# Mutating a minibinder against phosphoglycolate phosphatase

The target was phosphoglycolate phosphatase from Gammaproteobacteria.

Target sequence: MNIKQIDLTGVKGVIFDLDGTLVESSLNFTKMRDDVGCPHDQDILTFVDALSCVRTKANAHNAILRHELEDAQNAKWLEIGKAMIEKVQAHNLPMAIVTRNCRQATAIKVANNGIPIDYVLTREDAPAKPDPTALLMVANTWQLQPEDCLYVGDFIYDQQAAENAGMKWFLV

Starting binder sequence: RRLRRAIRRVRRVIRVALKAIRFFLKKLREERALLDADPDNPELVDVYLRSLRQLRRFIRRHRRQMRRYRRRLRRLLRAAR

Modelled complex:
């Protein structure tokens, strides 16, 4: 099997997405969108954020939360994610997780798999990707320039967030 | 020049903090509206208090970070004299 390798040349800190990058994800986005009334061609978090009725918005977030918690119970390491973390550890670089997933589901996935990353930002911590705020919060905490950071993800929103932050990126 | 890079870094830190604070305040306003409509609901109280603690922790961390940047800027200004 041919496995892409991350390039750590010039990199002083590495940020990882969680779902689809470090751990498997079985989220049924079609069903999630149906449960909250989101059109199938729209980002579910953007759609929910735009809802004007606070009760409707809270109910939608609770529906998303239920799906995320169910998925989290049995999610396992991805081999490529494990290999990437091992490589970054060998270079003694700081690591963080930035995810669109909620705090509870993220904590379950990190604990169940023994993921060795303590600095984690979740959906509750900043506007969702592709907004670069969470990535920039990490760079600021590390006192690094964005161009010295690498963001690793699996989806177009990850690339867009990194570009918006001025960071290097890698898609698995 | 190192001073210009340090100033740009501080401006980015402030800009990012303002975006994060606006995000937290929007959450608090929405959670407060839910709580005002159902004030004896303990789950809504817990959600609101959790979000308040999150904002307070963020502000404390930001202030600590800004103290570090202010010290660095003072050092660079002295070196530039």

All structures and binding effects here came from computation, not measurement.

## Contacts along both binder helices

The R12Q+F58K variant was set against the parent sequence, and its predicted binding was indistinguishable. On helix 1, Q12 kept the hydrogen bond to target N140 but lost target Q145 and P146. On helix 2, K58 traded packing against target M137 for a salt bridge to target D125, near the like-charged target R103. Gains and losses may have cancelled, and neither mutation was kept.

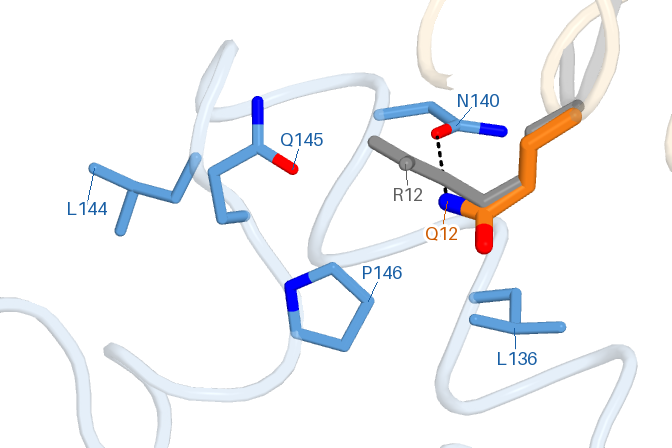
R12Q beside target N140, Q145 and P146, with the old side chain gray, the new one orange and target residues blue. Throughout, dashed lines are the polar contacts of just the one model drawn; the text goes by what most predictions agree on, which may be fewer bonds.

R50L+R68F was predicted to leave the binder about as able to bind. On helix 2, L50 found new contacts with target R103 and Q104, and F68 settled against target Q143. However, the pose shifted and binder K26 lost its salt bridge to target D49, perhaps offsetting the added packing. The parent sequence stayed.

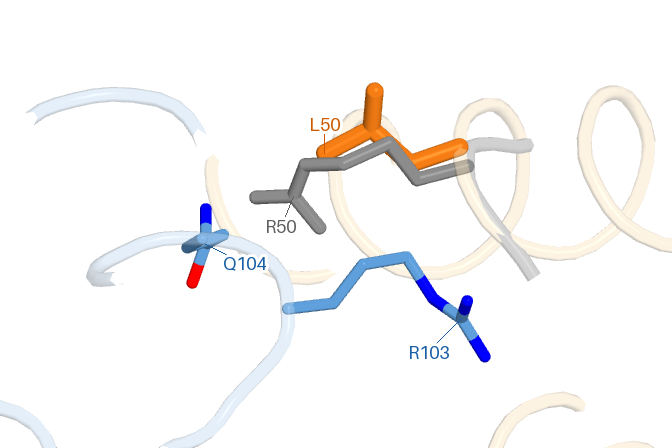
R50L near target R103 and Q104, with the old binder laid onto the new pose.

Under K19T+Q65Y, the modelled interaction was strongly disfavoured, and the pair was dropped. Short, neutral T19 lost the salt bridge to target D131, while Y65 gave up a hydrogen bond to the target N140 backbone and only grazed the surface. The pose also moved. Either lost bond could have mattered.

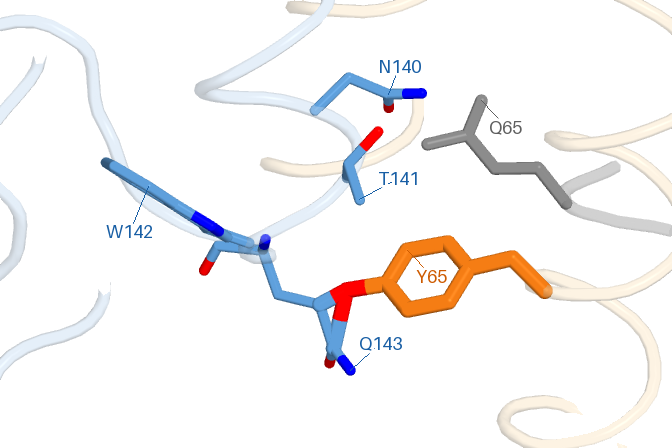
Q65Y beside target N140, T141 and Q143.

Compared with the parent sequence, R12N+V16N was far inferior in predicted binding and was discarded. Binder R12 had hydrogen-bonded to target N140 and Q145, and V16 had rested on target L136 and M137. No reliable pose emerged, so the new contacts were unknown, although a polar amide would plausibly suit that hydrophobic patch poorly.

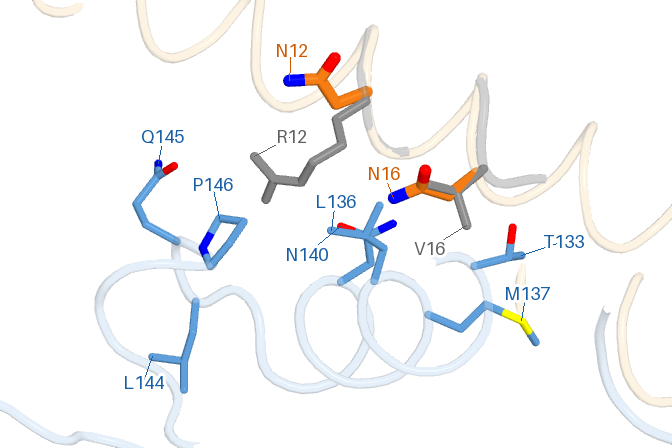
R12N+V16N laid onto the earlier pose, near target L136, M137, N140 and Q145.

## The target surfaces around K57 and M137

E30Y+F58K was expected to leave the binder better able to bind, and it became the parent sequence. Y30 gave up a salt bridge to target K57 but still packed against target V54 and K57, reached target H61 and hydrogen-bonded to the target A58 backbone. K58 again exchanged target M137 for D125. Since F58K had appeared in a neutral variant, the tyrosine's broad ring and added bond seemed the likelier cause, though E30Y was never tested alone.

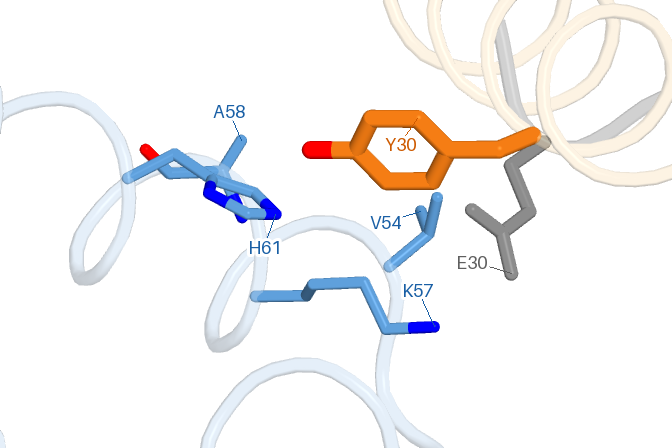
E30Y among target V54, K57, A58 and H61.

Under R9F+A20L, the computed interaction was favoured, and both mutations were carried forward. The old helix 1 residues had only brushed the target. F9 now lay against target N140 and Q143, and L20 against target A126, T133 and M137. Binder R12 also gained contacts, while K58 lost its salt bridge. The new nonpolar side chains probably filled underused space, but their contributions could not be separated.

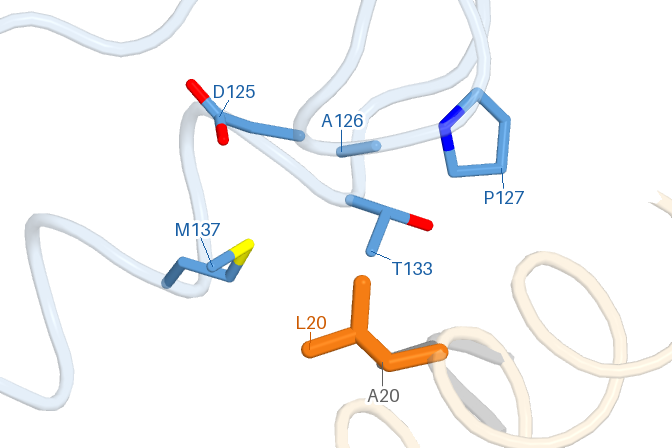
A20L beside target A126, T133 and M137.

## Helix 1 and the target stretch from E124 to P146

R12Q+R50A was set against this new parent sequence, and predicted binding was about equal. Q12 preserved packing with target L136 and P146 and the hydrogen bond to target N140, losing only the bond to the target L144 backbone. Binder position 50 had no lasting contact before or after. Neither arginine seemed essential, but the parent sequence stood.

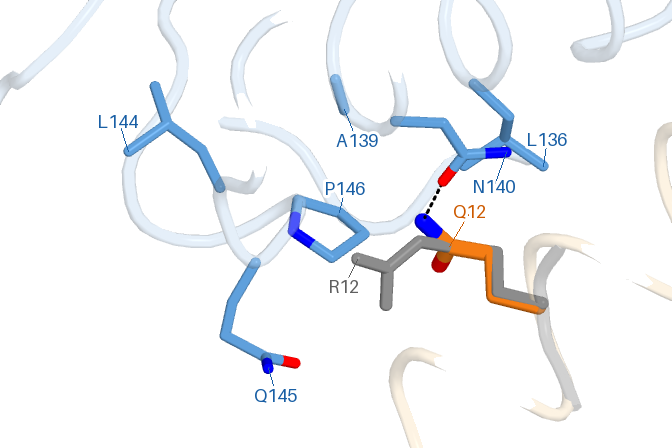
R12Q beside target L136, N140, L144 and P146.

K19N+F24R was predicted to leave the binder less able to bind and was set aside. N19 replaced the salt bridge to target D131 with a hydrogen bond to target T133. Binder F24 had only skimmed target E124 and D125, and R24 found no stable partner. As with K19T, the missing charge pair was a plausible cause.

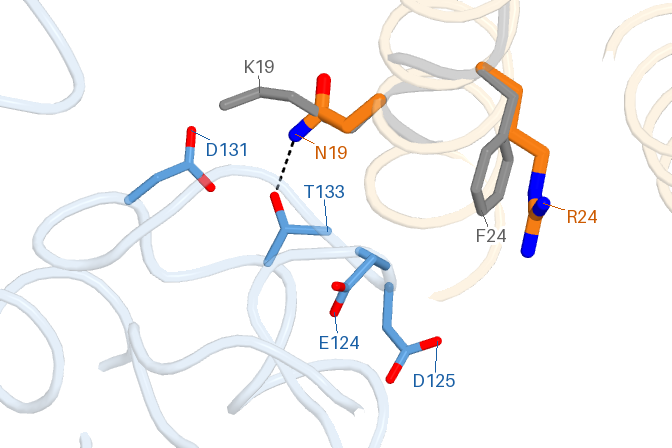
K19N+F24R near target E124, D125, D131 and T133.

Under V16T+F24H, the modelled interaction was essentially unaffected, and neither mutation was adopted. T16 lost target L136 but kept target M137 and added a hydrogen bond to target N140. Threonine's valine-like shape may explain why this polar residue was tolerated. H24 remained as peripheral as F24.

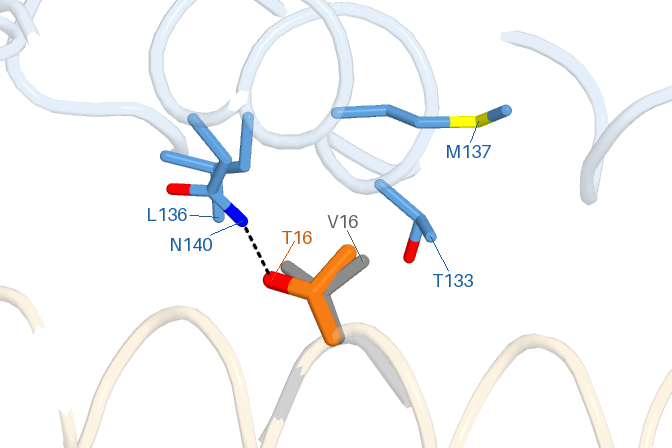
V16T beside target L136, M137 and N140.

Against the parent sequence, F23Q+K26R showed far inferior predicted binding and was not kept. The ring of F23 had covered the target loop from E124 to P127, and K26 had paired with target D49. The variant could not be placed with confidence. Because arginine retained the positive charge, removing the ring seemed the more damaging change.

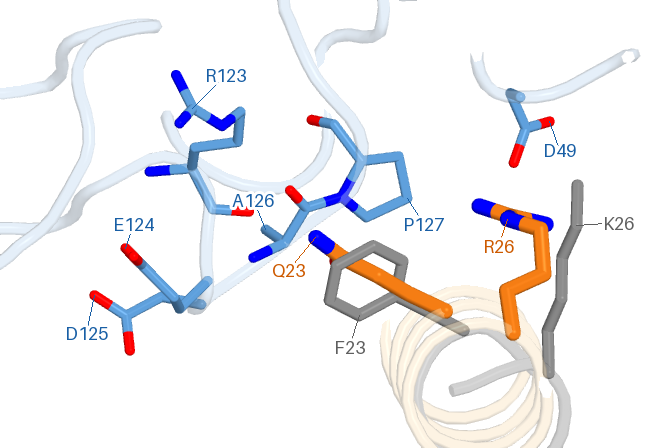
F23Q+K26R laid onto the earlier pose, near target D49 and E124 to P127.

R12Q+D36A was expected to leave the binder just as able to bind, so the parent sequence remained. Q12 again held target L136, N140 and P146 without the L144 bond, and neither D36 nor A36 engaged the target steadily. This reinforced the inference that binder position 12 did not need a charge.

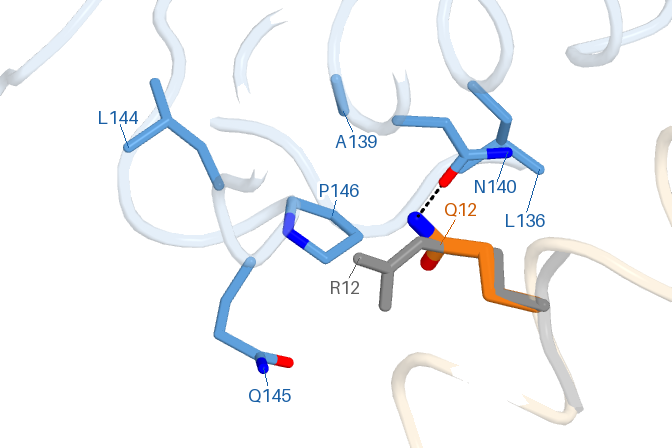
R12Q among target L136, N140 and P146.

## The ends and middle of the helix 1 face

Under A33R+A37S, the computed interaction was about unchanged, and the pair was left out. R33 leaned on target V54 as alanine had. S37 kept the backbone hydrogen bond to target R55, a contact that should depend little on the side chain. Binder Y30 lost target H61 without evident net cost.

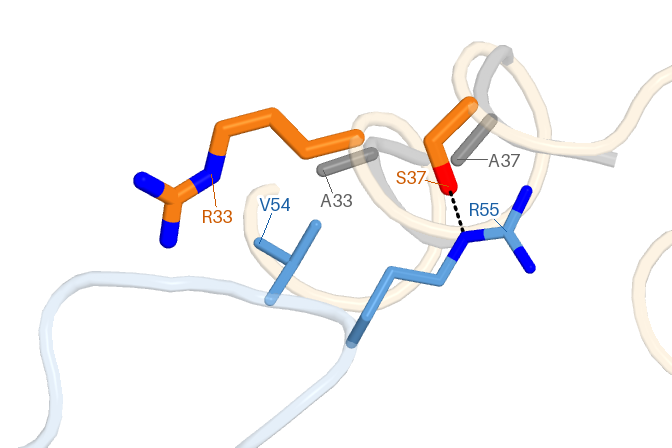
A33R+A37S beside target V54 and R55.

F9Y+K26H was compared with the parent sequence, and predicted binding was indistinguishable. Y9 kept the ring against target N140 and Q143 and added a hydrogen bond to the N140 backbone. H26 replaced the salt bridge to target D49 with a hydrogen bond and packing. Both seemed workable substitutes, though neither was retained.

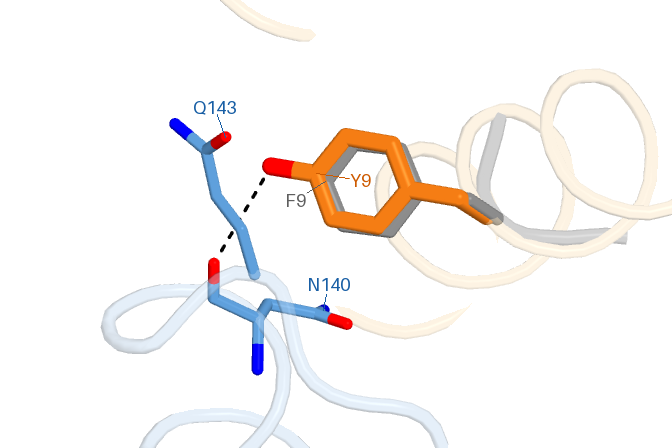
F9Y beside target N140 and Q143.

R12W+K19N was predicted to leave the binder less able to bind and was dropped. W12 touched target L136 but lost target P146 and the bonds to target N140 and L144, while binder F9 lost target Q143. N19 again bonded to target T133 in place of D131. Both variants containing K19N had fallen behind, so the tryptophan's own effect was unclear.

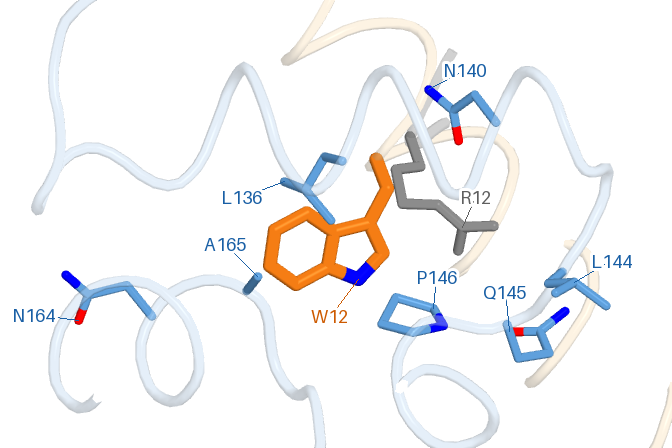
R12W among target L136, N140, L144 and P146.

Under V16Y+L20Y, the modelled interaction was heavily disfavoured, and the parent sequence stayed. Y16 left target M137 to lie against target P132, T133 and L136. Y20 kept target M137 but lost target A126 and T133. Two large rings one helical turn apart were probably too bulky for the surface that valine and leucine had fitted.

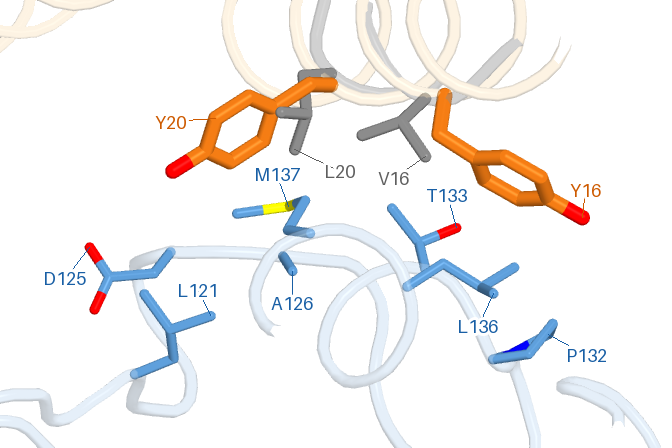
V16Y+L20Y near target A126, P132, T133, L136 and M137.

Set against the parent sequence, R8I+F23L was far inferior in predicted binding and was rejected. I8 lost both a hydrogen bond to target Q145 and a salt bridge to target E147. The smaller L23 still reached target A126 and P127 but no longer E124 or D125. This fitted a need for the ring at position 23, although losing R8 could also explain the drop.

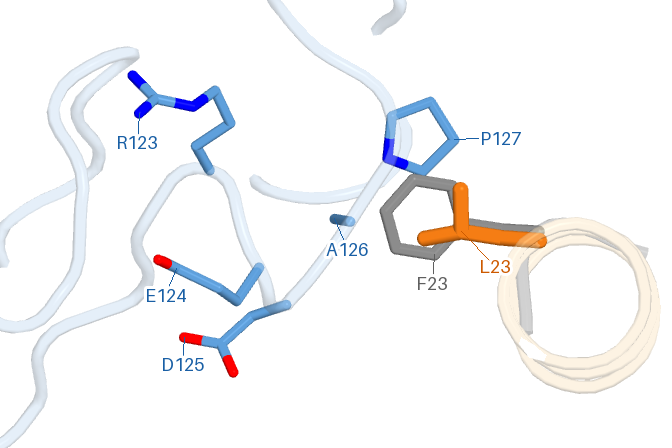
F23L beside target E124, D125, A126 and P127.

## The whole interface

The best design was R9F+A20L+E30Y+F58K, which had a confidently modelled interface and was predicted to bind better than the starting binder.

Final sequence: RRLRRAIRFVRRVIRVALKLIRFFLKKLRYERALLDADPDNPELVDVYLRSLRQLRRKIRRHRRQMRRYRRRLRRLLRAAR

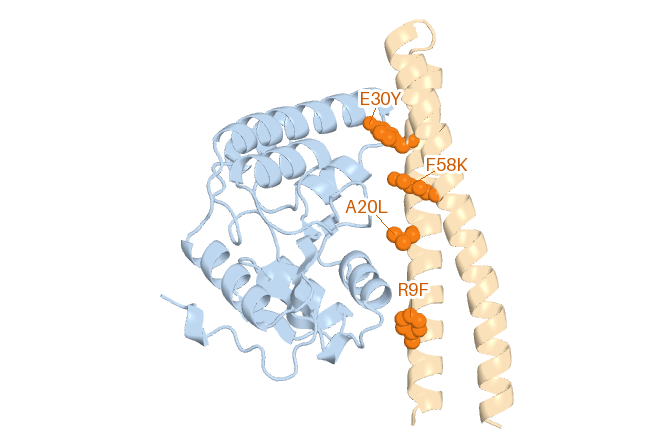
The final complex, with the target pale blue, the binder pale orange and side chains that differ from the start as orange spheres.

The predictions favoured an interface carried by binder helix 1. At its centre were medium-sized aliphatic side chains at 16 and 20, around target M137, and phenylalanine at 23, across the target loop from E124 to P127. Aromatic residues at 9 and 30 extended the packing toward target Q143 and K57, while the positive charges of K19 and R8 met target D131 and E147. Position 12 accepted arginine or glutamine, both bonding to target N140. Threonine at 16 and histidine at 26 were tolerated, as were changes at 33, 36, 37 and 50.

Because mutations came in pairs, these preferences remained inferences. The predictions argued against neutralising K19, replacing the F23 ring, putting asparagines at both 12 and 16, or crowding 16 and 20 with tyrosines.